The target is a bacterial four helix bundle protein.

Target sequence: MEELKTDYGETKHFTHIEAWKIDRQIRRKIYGIIRILPDERNIVYSLRSQMGRTATSITAIIAEGYGRFHFQENVQFCRQSRSSVYEIQDHLITCLDEGYINEGPLQEVYNLTNSCIEVTNGYIRMLNKQKDQGQEAR

Starting minibinder sequence: MSAVDKAIKLYAESVLGYAEDVAEDIEDEDLRKEFGRRSDRLSKRIAKAKTREEFRAVSSDVLAYYKEVLSRV

The two are predicted to dock like this:
């Protein structure tokens, strides 16, 4: 898959945001996990549905925040995406706790979610710094 | 105890810390104080939890709390 190119400092399009890139990987991995969940129980159908909706939302939320004019608005979307990544972690813990899936398939995705949270925190710090510098206006 | 229990505890502590950070942006002073009290109670529950069931219960409550705090900013 070829990365989108922009003319503004490699950071002009949301596909350059590291959190978005990791979120895309997480989404693909979650879809893979959904396909192998057991089909025998209503609670598994509900969990599968919740996992799918959350996995779809994490990239969309970052992209929407990027499109906001004010840095503080983007920060709030990043906080919402972080909440959704935590929700994915809760889904993964539920799958492990109930024995729905083996530890192997979960380990890589769980590590990606931890990396995503760390990268998202860094992105929030950068946005807040730019917001403060913008108040001083050059 | 178990690696899973420890992971759930660390997860709950992480989510609660970010909820506290977000709550600082709430303009309503009375609401901020209410959230501070709720955060303190959740923190104590995390510290006191011993069983898998207790760790799962408090982590679920902390995630719900984070979502509620986000809705008030």
């Amino acid at each position: 898959m070829e990365e989108l190119k922009t003319d503004y400092g490699e950071t002009k399009h949301f596909t350059h945001i590291e959190a978005w890139k990791i979120d895309r990987q997480i989404r693909r991995k979650i879809y893979g996990i959904i396909r192998i969940l057991p089909d025998e129980r209503n609670i598994v159908y509900s969990l599968r549905s919740q996992m799918g909706r959350t996995a779809t939302s994490i990239t969309a939320i970052i992209a929407e925040g990027y499109g906001r004019f004010h840095f503080q608005e983007n920060v709030q979307f990043c906080r919402q995406s972080r909440s959704s990544v935590y929700e994915i972690q809760d889904h993964l813990i539920t799958c492990l706790d109930e024995g729905y899936i083996n530890e192997g398939p979960l380990q890589e995705v769980y590590n990606l979610t931890n990396s995503c949270i760390e990268v998202t925190n860094g992105y929030i710090r950068m946005l807040n710094k730019q917001k403060d510098q913008g108040q001083e206006a050059r | 105890m178990s690696a899973v229990d420890k992971a759930i505890k660390l997860y709950a502590e992480s989510v609660l810390g970010y909820a506290e950070d977000v709550a600082e942006d709430i303009e309503d002073e009375d609401l901020r104080k209410e959230f501070g009290r709720r955060s303190d109670r959740l923190s104590k529950r995390i510290a006191k939890a011993k069983t898998r069931e207790e760790f799962r219960a408090v982590s679920s409550d902390v995630l719900a709390y984070y979502k509620e705090v986000l809705s008030r900013v």

Every structure and every effect on binding described here is a computational prediction, not a measurement.

In round 1, R56->L is predicted to hinder binding. The binder's R56, on helix 3, forms salt bridges with target D90 and D97, hydrogen bonds to T94 and lies against I93. With leucine, the model finds no reliable way to place the binder. Leucine has neither a charge nor a side-chain hydrogen bond donor, so it probably suits this acidic patch poorly. The starting design remains the parent sequence, the one on which the next mutation is made.

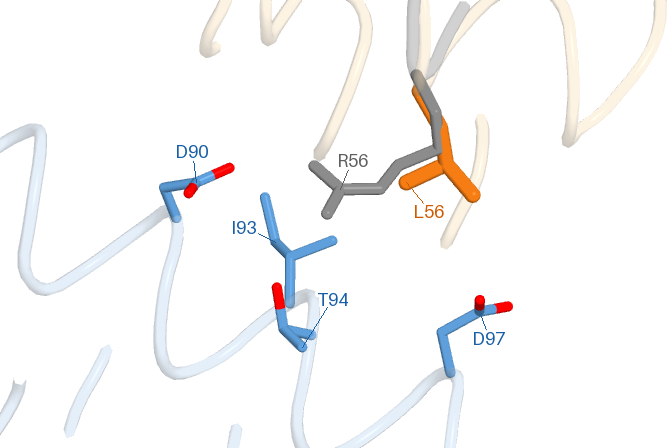
R56->L beside target D90, I93, T94 and D97, with the old side chain in gray, the new one in orange and target residues in blue. Throughout, dashed lines are the polar contacts of just the one model drawn; a bond that most other predictions lack is treated as absent in the text.

In round 2, introducing V15->K/R52->K is expected to lower binding. On binder helix 1, V15 rests against target Y86, while on helix 3, R52 pairs with target D97. The variant's position on the target is uncertain. One mutation puts a charge at a nonpolar contact, and the other keeps a charge but gives up arginine's broad guanidinium group. Either could be responsible, and neither is kept.

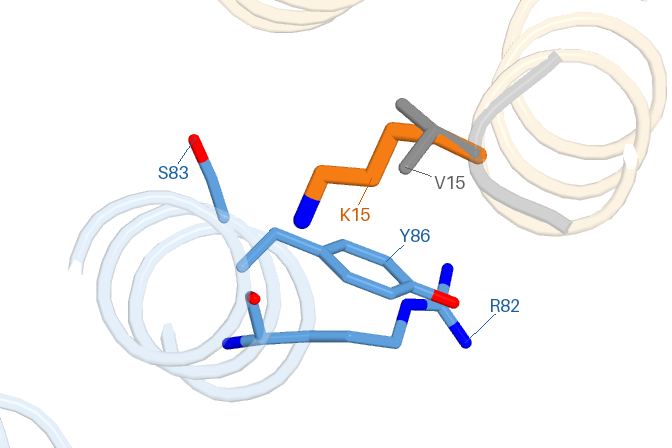
V15->K, laid onto the earlier design's pose, near target R82, S83 and Y86.

Round 3 gives D21->E/L70->R, a variant predicted to bind more loosely than the parent sequence. The binder's D21, on helix 1, makes a salt bridge with target R79, and L70, on helix 3, sits against target R79 and Q80. No dependable complex emerges for the variant. An arginine at 70 might repel R79, or the longer acid at 21 might fit less well. Both mutations are dropped.

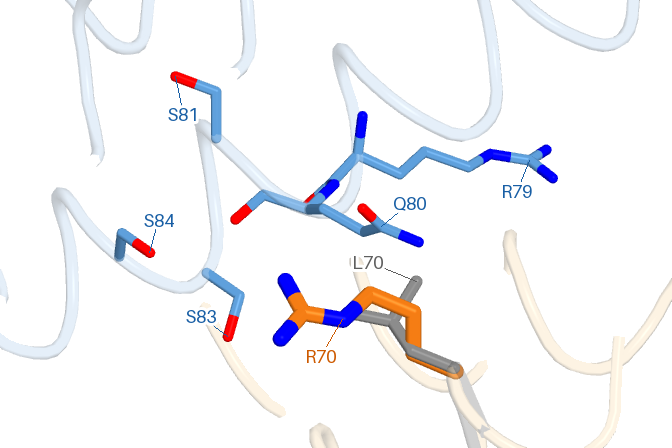
L70->R, laid onto the earlier design's pose, near target R79, Q80 and S83.

In round 4, R56->Q hinders predicted binding, and the binder again lacks a trustworthy placement. Glutamine can hydrogen bond, but it is shorter than arginine and cannot form salt bridges with target D90 and D97. Polarity alone seems insufficient, and R56 stays.

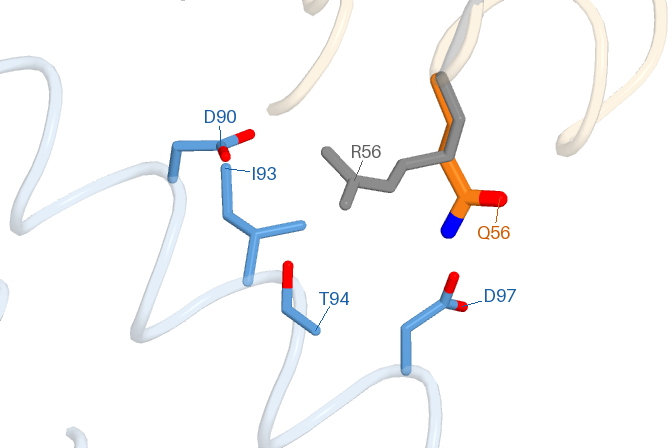
R56->Q, laid onto the earlier design's pose, near target D90, I93, T94 and D97.

In round 5, introducing Y18->R is predicted to raise binding greatly. The tyrosine, on binder helix 1, contacts target R82, Y86 and N121 and hydrogen bonds to N121. Arginine keeps the contacts with R82 and Y86, loses N121 and brings its positive charge close to that of R82. Those local changes do not explain the gain. Elsewhere, binder Y11 now reaches target I93 and binder R52 settles against target D97, so replacing the rigid ring may let the whole binder seat better. This variant becomes the parent sequence.

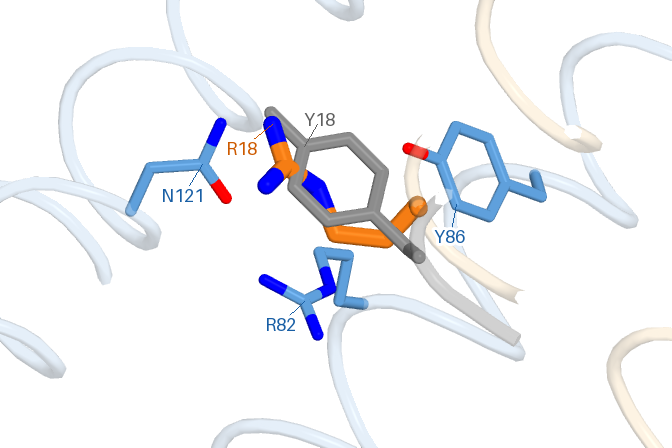
Y18->R beside target R82, Y86 and N121.

Round 6 gives V73->Y, which is expected to bind less tightly than the parent sequence. The valine, at the binder's C-terminal end, only grazes target Q76 and R79. Tyrosine lies against both and hydrogen bonds to R79, but binder R52 loses its close packing with target D97. A better grip at one end may disturb the fit at the other, so V73 is retained.

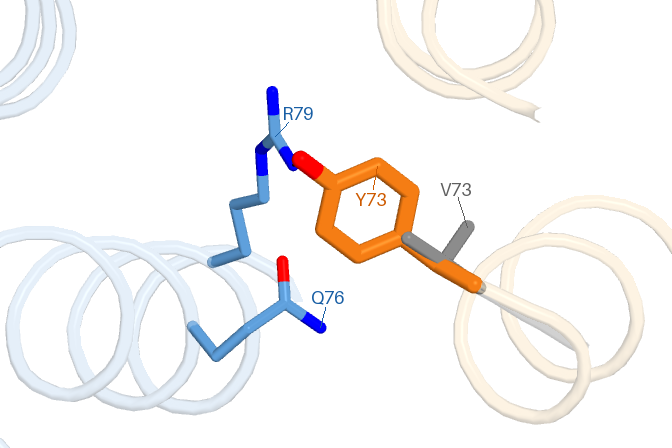
V73->Y beside target Q76 and R79.

In round 7, R56->F severely hinders predicted binding. In the current parent sequence, R56 hydrogen bonds to target T94 and both packs and forms a salt bridge with D97. Phenylalanine yields no credible bound arrangement and is not kept. Aliphatic, polar and aromatic replacements have all fared worse, which suggests that this site needs arginine's charge, its reach or both.

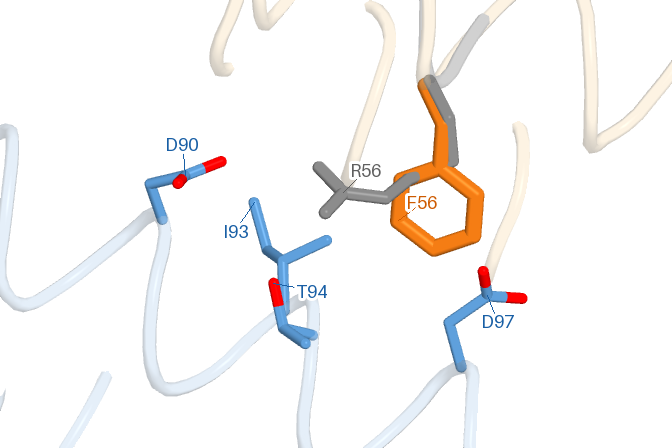
R56->F, laid onto the earlier design's pose, near target D90, I93, T94 and D97.

In round 8, introducing Y11->W is expected to lower binding. On binder helix 1, Y11 lies against target Y86, Q89 and I93 and hydrogen bonds to the Y86 backbone. Tryptophan keeps that packing, adds D90 and hydrogen bonds to Q89 instead. The contacts give no clear reason for the loss, though the larger ring may fit awkwardly. Y11 stays.

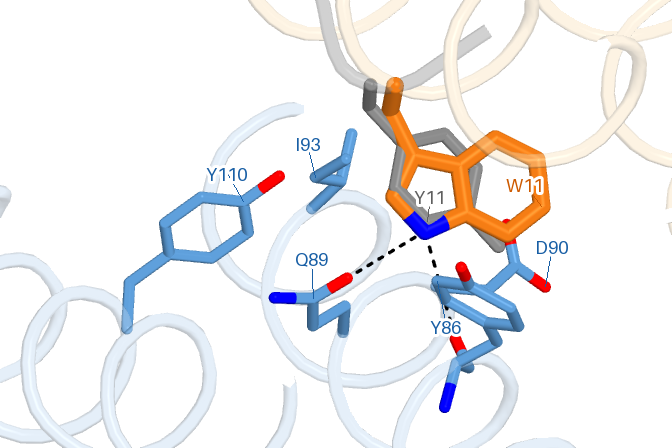
Y11->W among target Y86, Q89, D90, I93 and Y110.

Round 9 gives V15->Y, predicted to bind far more loosely than the parent sequence. The binder's compact valine sits against target Y86, and with tyrosine the model cannot settle on a complex. Together with the lysine variant of round 2, this suggests little room for a long or bulky side chain, although only this round tests the position alone. V15 is retained.

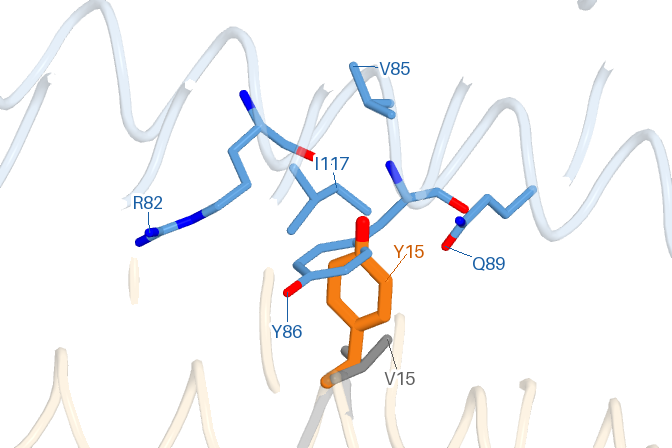
V15->Y, laid onto the earlier design's pose, near target R82, V85, Y86, Q89 and I117.

In round 10, E54->Q/L70->V is predicted to help binding. Both positions are on binder helix 3, and 54 makes no lasting contact with the target as either residue. At 70, valine keeps leucine's contact with target R79, gives up Q80 and gains a backbone hydrogen bond to Q76. The shorter side chain may let the helix end come closer, while removing a negative charge at 54 could act indirectly. The credit cannot be divided, and both mutations enter the parent sequence.

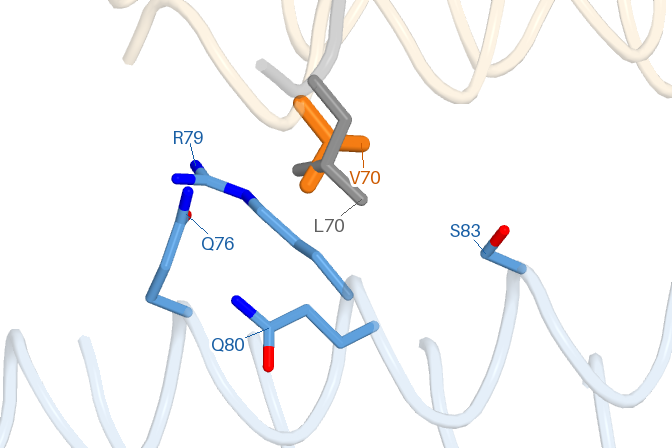
L70->V near target Q76, R79, Q80 and S83.

In round 11, introducing A7->L raises predicted binding. The alanine, on binder helix 1, has no consistent contact with the target, whereas leucine reaches target I93 and Y110. It probably helps by covering nonpolar surface that a methyl group is too short to reach. L7 is carried forward.

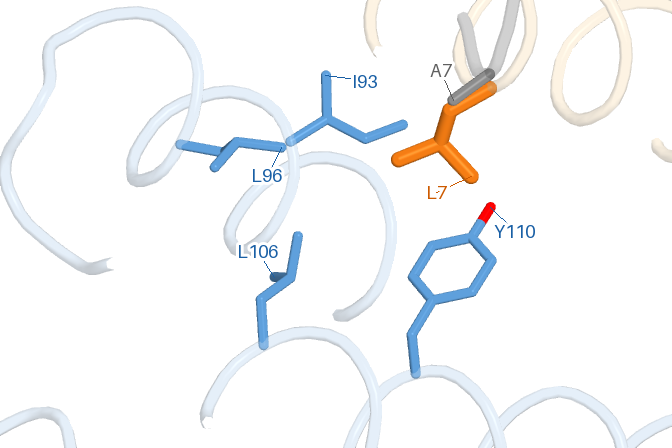
A7->L near target I93, L96, L106 and Y110.

Round 12 gives Y11->L/R52->A, expected to bind much more weakly than the parent sequence. Leucine at binder position 11 still touches target Q89, D90 and I93, but loses both the packing and the backbone hydrogen bond with Y86. Alanine at 52 gives up the packing and salt bridge with target D97. Either loss could be costly, and both mutations are discarded.

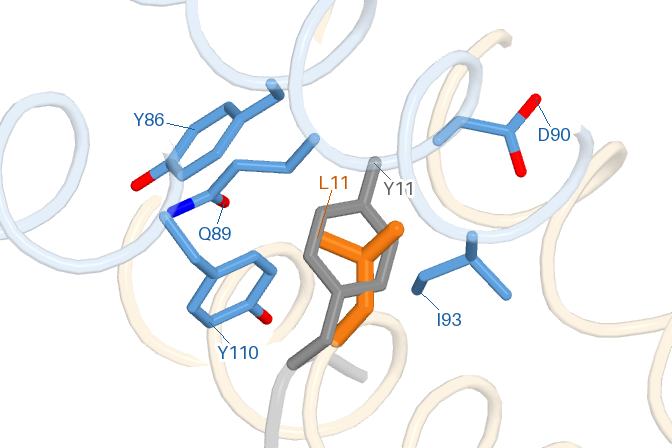
Y11->L among target Y86, Q89, D90, I93 and Y110.

In round 13, Y11->F is predicted to be binding-neutral. Phenylalanine keeps tyrosine's packing with target Y86, Q89, D90 and I93 but has no hydroxyl to bond to the Y86 backbone. Binder R56 also gains packing against target T94. The hydrogen bond therefore looks dispensable, and given the tryptophan and leucine variants, a six-membered aromatic ring may be what fits best. With no gain, the parent sequence keeps Y11.

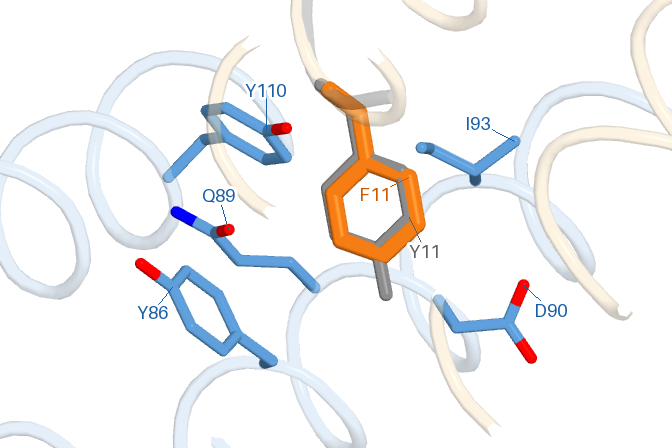
Y11->F among target Y86, Q89, D90, I93 and Y110.

In round 14, introducing Y66->E is expected to lower binding sharply. On binder helix 3, Y66 hydrogen bonds to target R82 and the backbone of R79, and lies against S83 and Y86. Glutamate might seem a natural partner for those arginines, yet the variant has no convincing placement. A nearby opposite charge apparently cannot replace the ring's packing and the hydroxyl's reach. Y66 stays.

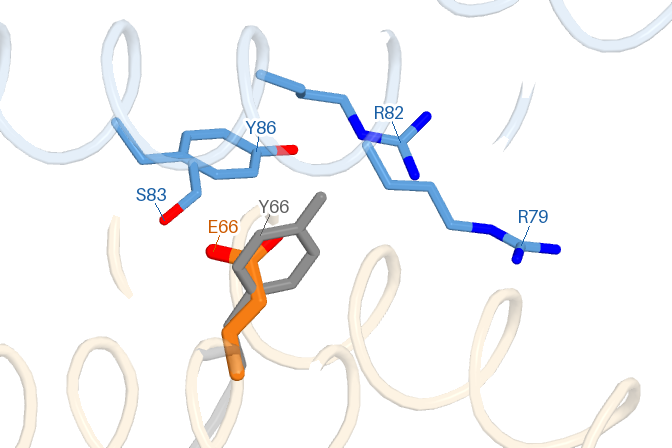
Y66->E, laid onto the earlier design's pose, near target R79, R82, S83 and Y86.

Round 15 gives L63->Y, predicted to bind far less tightly than the parent sequence. Both side chains, on binder helix 3, contact target Y86 and E87, so the differences lie elsewhere. Binder Y11 loses its packing with target D90, V22 with R79, and R52 with D97. Such scattered losses suggest that the bigger residue wedges the surfaces apart, and L63 is retained.

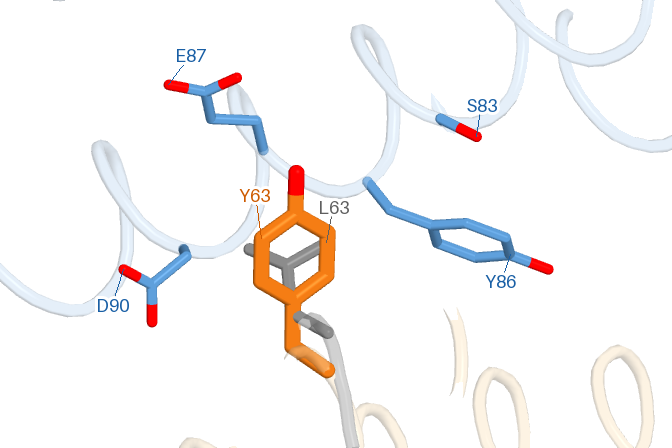
L63->Y near target S83, Y86, E87 and D90.

In round 16, R18->Q leaves predicted binding about the same. Glutamine still lies against target R82 and Y86, removes the positive charge next to R82, and hydrogen bonds to Y86 and N121. These apparent advantages bring no net gain, so R18 stays. Since a neutral residue does as well, the gain in round 5 probably owes more to replacing tyrosine with a slender, flexible side chain than to adding charge.

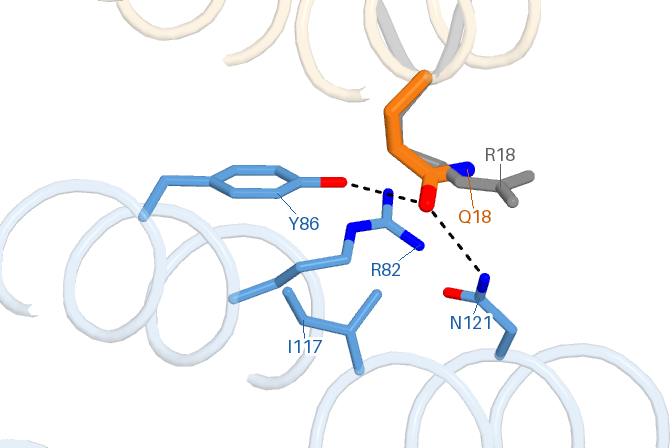
R18->Q near target R82, Y86, I117 and N121.

The best design overall is the one from round 11, which carries A7->L/Y18->R/E54->Q/L70->V. It is predicted to bind far better than the starting design, and its interface is modelled with confidence.

Final sequence: MSAVDKLIKLYAESVLGRAEDVAEDIEDEDLRKEFGRRSDRLSKRIAKAKTREQFRAVSSDVLAYYKEVVSRV

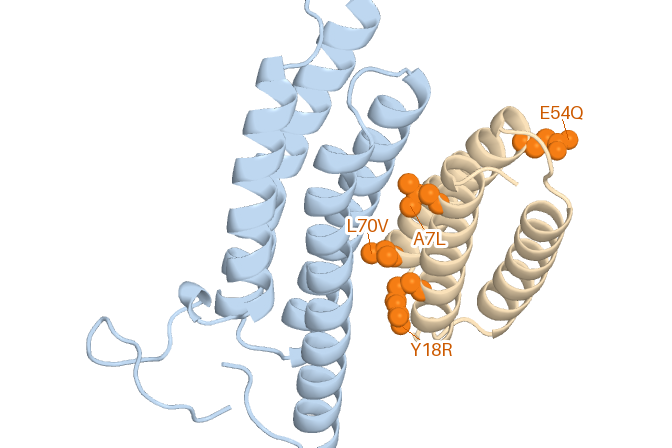
The whole final complex, with the target in pale blue, the binder in pale orange and the side chains that differ from the start as orange spheres.

The predictions favor a binder whose helices 1 and 3 cover the target's nonpolar surface and meet its charges on either side. On helix 1, V4, L7 and I8 cover target L96, I93 and Y110, with leucine preferred to alanine at 7. Around target Y86, the favored binder residues are tyrosine or phenylalanine at 11, a compact valine at 15, a flexible arginine or glutamine at 18, leucine at 63 and tyrosine at 66.

The target's acidic side favors arginine at binder position 56, which pairs with D97 and E98 in the final model. Binder R52 also pairs with D97, though it was never changed alone. Binder K67 and D25 form salt bridges with target E87 and R79 but are untested, and valine at 70 is favored only as a pair with glutamine at 54.

The predictions argue against uncharged residues at binder position 56, glutamate at 66, tryptophan at 11, and tyrosine at 15, 18, 63 or 73. Added bulk is favored where it reaches uncovered nonpolar surface, as at 7, and is best avoided where the two proteins already fit closely.